How does a binder grip a surface where greasy side chains lie among exposed backbone groups and acidic loops? Burying the first is rewarding, but every polar group stripped of water needs a new partner. That is the problem a nanobody faces on the nitrogen fixation protein NifZ.

Target sequence: MTEGRFPKYRRGQRVKAAIDLINDGSFPNTEPDGIVLGAGATGEIVRVAIHTEADVPIYTVDFGVQLLIGCFEEEITVL

Starting nanobody: EVQLVESGGGLVQAGGSLRLSCVASGIGSNLGFMAWYRQPPGNERDWVATILRRDKYYADSVKGRFTVSRDNAKNTLYLQMNSLEPEDTATYYCWDWVYQIWGQGTLVTVSS

Structure prediction before any mutation:
Amino acid sequence: MTEGRFPKYRRGQRVKAAIDLINDGSFPNTEPDGIVLGAGATGEIVRVAIHTEADVPIYTVDFGVQLLIGCFEEEITVL
Amino acid sequence: EVQLVESGGGLVQAGGSLRLSCVASGIGSNLGFMAWYRQPPGNERDWVATILRRDKYYADSVKGRFTVSRDNAKNTLYLQMNSLEPEDTATYYCWDWVYQIWGQGTLVTVSS
């Protein structure tokens, strides 16, 4: 899967959450299985990285109010 | 600022077990995209394990022996290490993919 190594999005792009982001146990200030961020929330990509061993792009998205969230590519879409 | 502090390292005999902890602190910290690396004496850092949301990935050398997990209430990432071998001797570091920061490391020594 060669597209896993080439990120679809780049730093600076405005995006929205494509799905509700559910607390998987990694967010200490949200109830377990609670909604961390609702679908449609908008943000800006501030970092793009590739986990080379897993061959997965990792997007750091700033959704405002001191809320930086790591996202998979399929969890966001461009505005 | 976000900080990571590892603990739980020590001296253990081959075949033994240890659980390492990595406590995250600071405004905005979360453990959604985290990894463990290790640096054997005199060598480069090697990837050990990664947790991305609910997905877990392991280096071939540790599959079946090591398990990565987290505890939401304690903002803590764990590495459970079972069936330890002398080759597992290293300083173990946690890494946060979102903030791209390392902890200070915890030394694990496995004696034969």
């Amino acid at each position: 899967m060669t597209e896993g190594r080439f990120p679809k999005y780049r730093r600076g792009q405005r995006v929205k959450a494509a799905i509700d982001l559910i607390n998987d146990g990694s967010f200490p200030n949200t109830e377990p299985d609670g909604i961390v961020l609702g679908a449609g929330a908008t943000g800006e990509i501030v970092r793009v990285a590739i986990h080379t061993e897993a061959d997965v792009p990792i997007y750091t998205v700033d959704f405002g109010v001191q809320l930086l969230i790591g996202c998979f590519e399929e969890e966001i879409t461009v505005l | 600022e976000v900080q990571l502090v590892e603990s739980g390292g020590g001296l253990v005999q081959a075949g033994g077990s240890l659980r390492l902890s990595c406590v995250a602190s600071g405004i905005g910290s979360n453990l959604g995209f985290m990894a463990w690396y290790r640096q054997p004496p005199g060598n480069e850092r090697d990837w050990v394990a990664t947790i991305l949301r609910r997905d877990k990935y392991y280096a071939d050398s540790v599959k079946g022996r090591f398990t990565v997990s987290r505890d939401n209430a304690k903002n803590t990432l764990y590495l459970q290490m079972n069936s330890l071998e002398p080759e597992d001797t290293a300083t173990y570091y946690c890494w946060d993919w979102v903030y791209q920061i390392w902890g200070q490391g915890t030394l694990v020594t496995v004696s034969s």

Nothing is measured in a laboratory: structures and outcomes alike are computed predictions. Numbering runs sequentially along each chain, not by an antibody scheme. Each trial mutates the best design so far, the template. Target residues are always identified as such, and all others are the binder's.

What does S29A+G32Q do in CDR1?

Result: The calculation is indifferent, and the template stays. Position 29 only grazes target Pro28 either way. Gln32 reaches much further than glycine, lying against target Ser26, Phe27 and Ile69 and hydrogen bonding to the backbone of target Leu68 and Gly70. But Leu52 loses target Val56 and Ile58, which may cancel the gain.

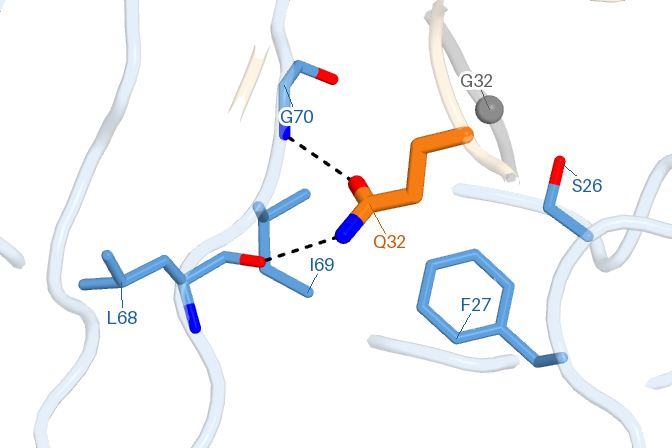
G32Q near target Ser26, Phe27 and Ile69, with the old side chain gray, the new one orange and target residues blue. Here and below, any dashes link polar atoms that lie close in one sampled model; the discussion ignores those that don't recur across predictions.

How does S29N+L31N+W97R fare?

Result: It is strongly disfavored by the calculation, and no reliable binding arrangement emerges. In the template, Leu31 forms a backbone hydrogen bond with target Ser26, and Trp97 in CDR3 covers target Ala49, His51 and Ile58. A charge on that largely nonpolar patch is a plausible cause, though the three mutations are not separated.

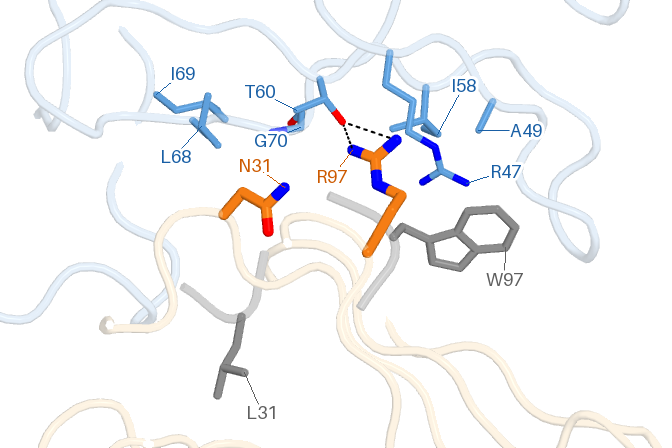
W97R and L31N, with target Arg47, Ala49, Ile58 and Ile69.

What about N30L+L31A+T50V?

Result: The modelled interface deteriorates. Leu30 keeps target Phe27 and adds target Ile69, but Ala31 loses the backbone bond to target Ser26. In CDR2, Val50 still touches target His51 but lacks the hydroxyl that hydrogen bonded to it. Trp47, Leu52 and Trp97 also shed contacts, so the added packing apparently cannot repay the losses.

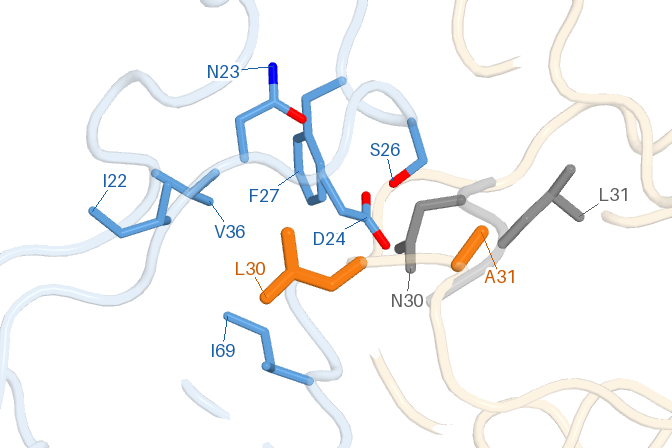
N30L and L31A near target Ser26, Phe27 and Ile69, with the old binder overlaid on the new pose.

What follows from F33R+Y57N?

Result: The pair is computed to be highly unfavorable, leaving the binder's placement uncertain. Phe33 in CDR1 ordinarily nestles against target Ile58, Gly70, Cys71 and Phe72, while Tyr57 in CDR2 rests on target Ala54. Replacing both rings with polar side chains probably strips away hydrophobic burial.

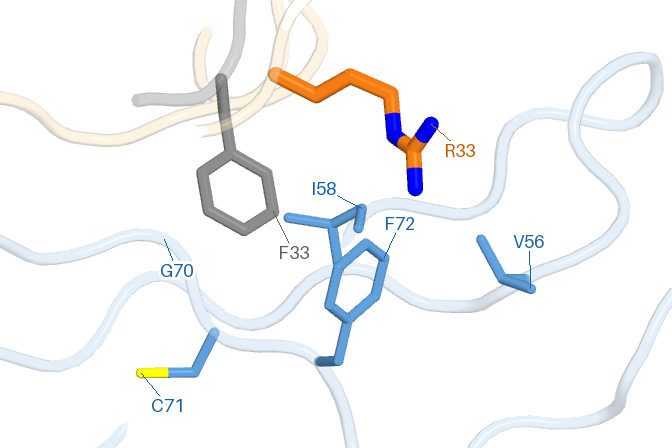
F33R among target Val56, Ile58, Cys71 and Phe72.

And if the mutations are R54Y+Y57G+W97R?

Result: The calculation heavily disfavors them and finds no dependable complex. Tyrosine cannot keep the salt bridge from Arg54 in CDR2 to target Asp33, glycine has no side chain for target Ala54, and arginine again replaces Trp97. Any of these could be responsible.

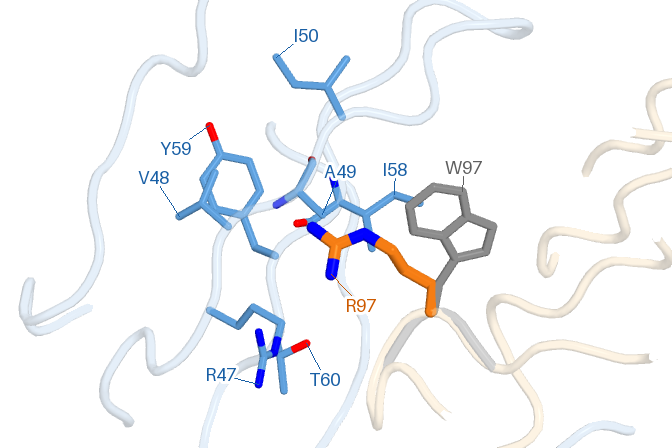
W97R near target Arg47, Ala49 and Ile58, with the variant overlaid on the earlier pose.

Where does N30H+L31V lead?

Result: The modelled interface holds about level, so the template is kept. His30 leans on target Phe27 as asparagine does. Val31 gives up the backbone bond to target Ser26, while Arg54 gains a hydrogen bond to the backbone of target Asn23, perhaps an even trade.

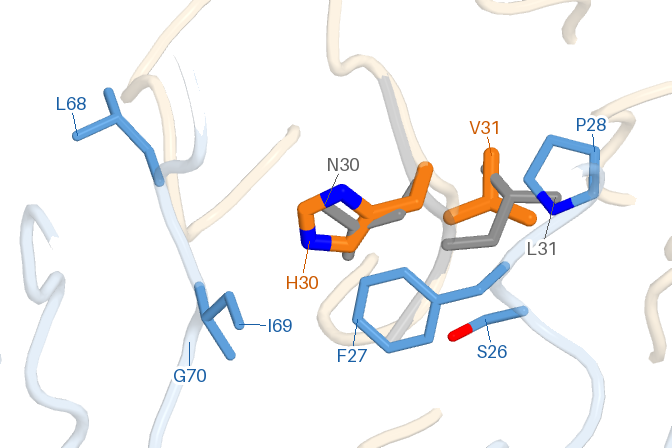
N30H and L31V beside target Ser26, Phe27 and Pro28.

What is the effect of I27L+L31Y?

Result: It is computed to be roughly neutral and is not adopted. Leu27 in CDR1 slips to the edge of target Gln66, and Tyr31 preserves the bond to target Ser26. That bond joins two backbones, which may explain why a larger side chain is tolerated.

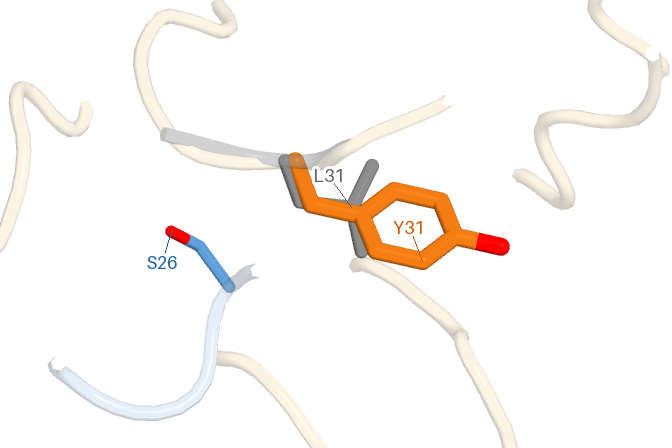
L31Y beside target Ser26.

How is R53K+W97S received?

Result: The modelled interface deteriorates sharply. Lys53 in CDR2 loses target Asp24 but retains arginine's contacts with target Gly70 and Phe72 and its salt bridge to target Glu75. Ser97, however, abandons the patch that tryptophan covers, and Leu31, Phe33 and Arg70 lose contacts too. The missing ring seems the likelier cause.

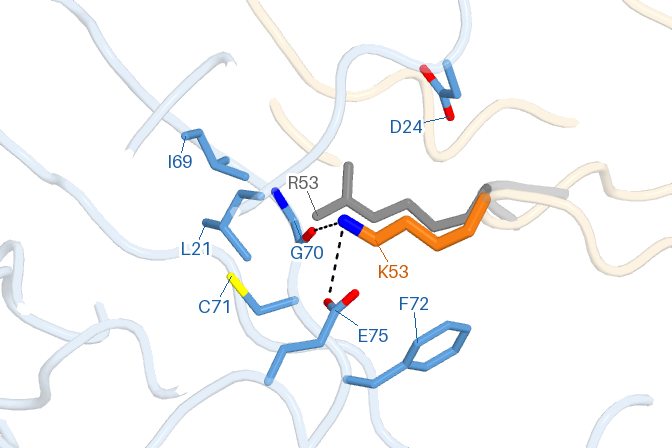
R53K with target Asp24, Gly70, Phe72 and Glu75.

What happens with G28Q+Y57F+Y99F?

Result: This trial is favored by the calculation and becomes the template. Gly28 in CDR1 scarcely reaches target Gln66, whereas Gln28 hydrogen bonds to its backbone. Phe57 still rests on target Ala54, and Phe99 in CDR3 on target Leu68, suggesting that neither hydroxyl is needed. Around target Ser26, Asn72 gains contact while Leu31 and Arg70 lose it. The new hydrogen bond is an attractive explanation, but it is not tested alone.

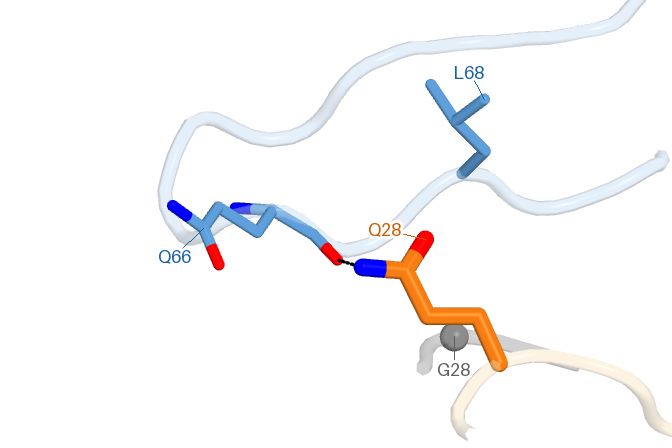
G28Q with target Gln66 and Leu68.

What does R53K+V98R do to this template?

Result: The modelled interface improves, and both mutations are carried forward. Lys53 keeps target Phe72 and the salt bridge to target Glu75, trading a hydrogen bond to target Gly70 for contact with target Asp24. In CDR3, Arg98 preserves valine's backbone bonds to target Arg47 and Thr60, adds a hydrogen bond to the backbone of target Leu68, and lies against target Gly70. Framework Arg70 also gains a bond to the backbone of target Asp24. Since lysine is acceptable here, the earlier loss with R53K+W97S points more firmly to the serine.

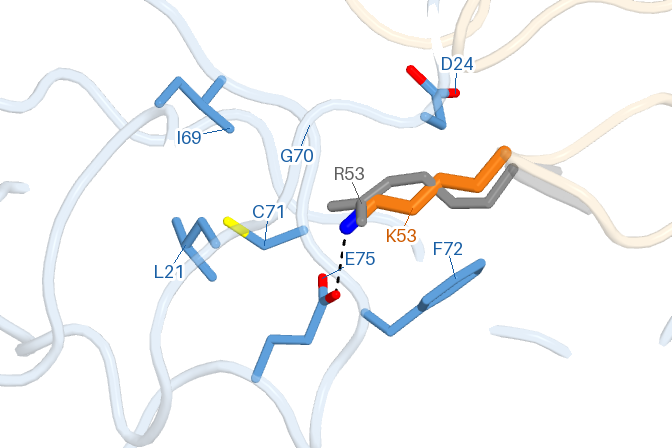
R53K amid target Asp24, Gly70, Phe72 and Glu75.

How does Q28I+R54S+R98V compare?

Result: It is computed to be very unfavorable. Ile28 cannot make glutamine's hydrogen bond to target Gln66, Ser54 loses target Asp24 and the salt bridge to target Asp33, and Val98 no longer reaches target Leu68 or Gly70. Long polar side chains appear to matter at these positions, though their individual shares are unknown.

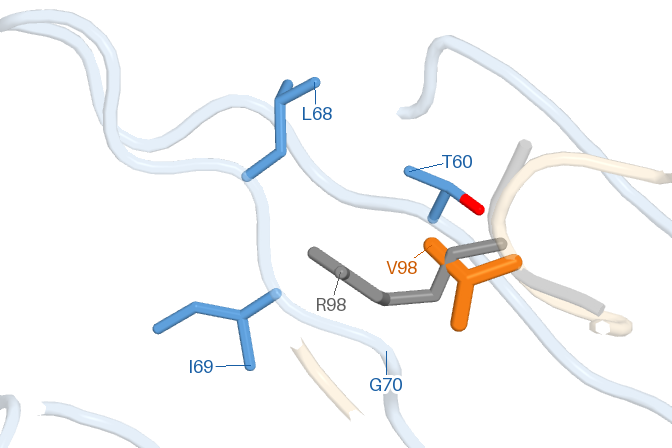
R98V with target Thr60, Leu68, Ile69 and Gly70.

What comes of T50I+L52H+W97F?

Result: The calculation strongly disfavors the combination, with no trustworthy model of the complex. Isoleucine removes the hydroxyl that Thr50 offers target His51. Histidine brings polarity to where Leu52 meets target Val56, Ile58 and Phe72, and phenylalanine shrinks the ring at position 97. This trial alone cannot tell their effects apart.

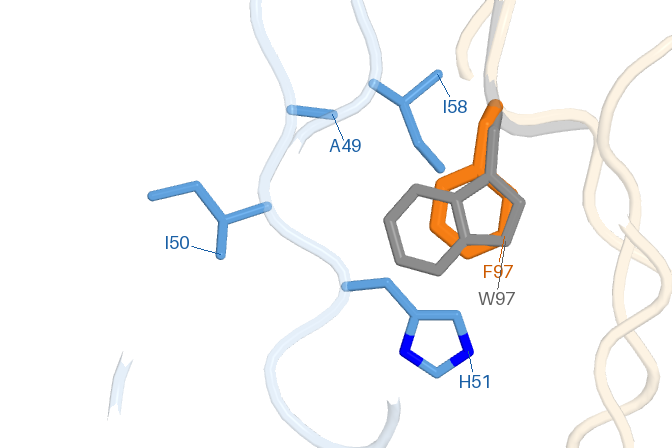
W97F near target Ala49, Ile50, His51 and Ile58, with the variant overlaid on the earlier pose.

And N30D+L52V?

Result: The calculation judges it highly unfavorable and cannot place the binder with confidence. Asn30 touches target Ser26 in this template, and aspartate there could be repelled by nearby target Asp24. Valine may be too short to fill the hydrophobic seat of Leu52. Either explanation, or both, could hold.

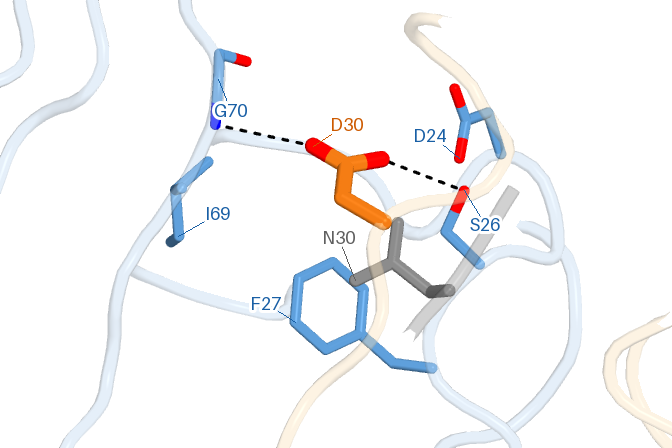
N30D near target Asp24, Ser26 and Phe27.

How does the template respond to N30I+T50N+R98N?

Result: The change is computed to be severely unfavorable, and no convincing arrangement appears. Ile30 puts a nonpolar group beside target Ser26, Asn50 alters the hydrogen bonding partner of target His51, and Asn98 is probably too short to reach the backbone of target Leu68. No single mutation can be blamed.

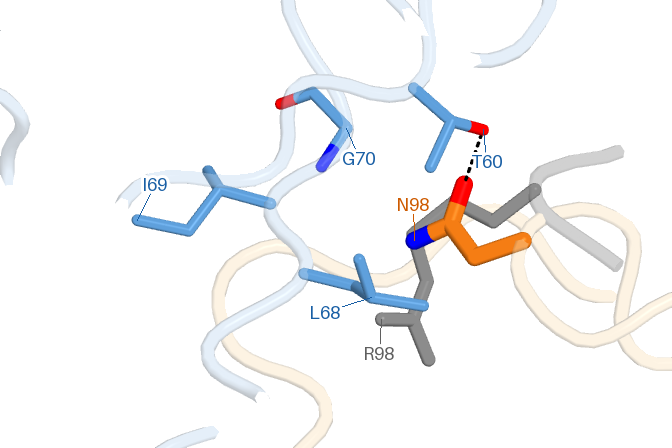
R98N near target Thr60, Leu68, Ile69 and Gly70.

What does N30K+R54E bring?

Result: The modelled interface deteriorates greatly, and the binder sits differently. Lys30 leaves target Ser26 for target Asp20 and Asn23, with a backbone bond to target Leu21. Glu54 finds no lasting partner. It is probably repelled by target Asp24 and Asp33, both of which Arg54 engages.

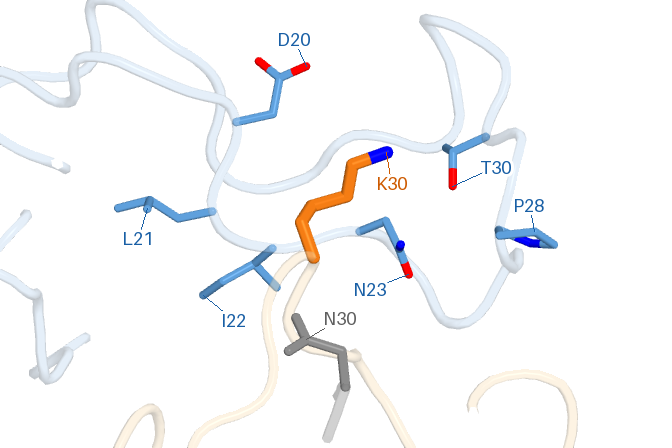
N30K near target Asp20, Leu21 and Asn23, with the old binder overlaid on the new pose.

What happens with W97F+Q100G?

Result: The pair is computed to be favorable and becomes the template. Phe97 gives up target Ala49 and Ile50 but stays on target His51 and Ile58, and its backbone now hydrogen bonds to target Arg47. Gly100 in CDR3 only brushes that arginine, where glutamine lay against it, perhaps making room for the new bond. Elsewhere, Gln28 gains target Leu67, and Asn30 exchanges packing for hydrogen bonds with target Ser26. Phenylalanine's acceptability here shifts suspicion in T50I+L52H+W97F toward the other two mutations.

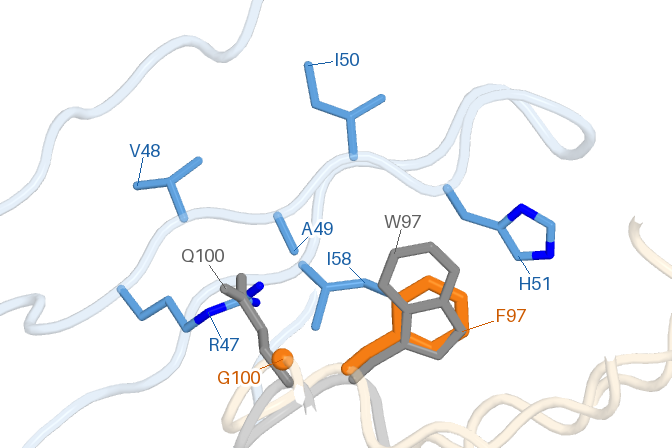
W97F and Q100G with target Arg47, Ala49, His51 and Ile58.

This template is the best design overall. It carries G28Q+R53K+Y57F+W97F+V98R+Y99F+Q100G, the calculation favors it far above the start, and its interface is predicted with confidence.

Final nanobody: EVQLVESGGGLVQAGGSLRLSCVASGIQSNLGFMAWYRQPPGNERDWVATILKRDKFYADSVKGRFTVSRDNAKNTLYLQMNSLEPEDTATYYCWDFRFGIWGQGTLVTVSS

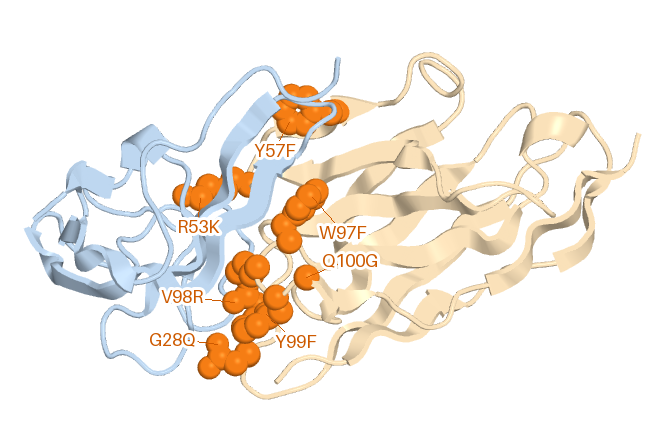
The whole final complex, with the target pale blue, the binder pale orange and the side chains that differ from the start as orange spheres.

So what does NifZ want from a binder? The predictions favor a hydrophobic center: Phe33 and Leu52 against target Ile58 and Phe72, and an aromatic ring at position 97 over target His51 and Ile58. Thr50 offers target His51 a hydroxyl, and Trp47, Phe57 and Phe99 add flanking rings. Around this center they favor positive side chains facing acids, with Lys53 at target Glu75, Arg54 at target Asp33 and Arg70 at target Asp24. They also favor polar side chains that reach the target's backbone, as Gln28, Asn30 and Arg98 do.

Because mutations always come in groups, the cautions are inferences. The predictions argue against a charged or small polar residue at position 97, a charge at 33, a shorter or more polar side chain at 52, and replacing either Thr50 or Arg54.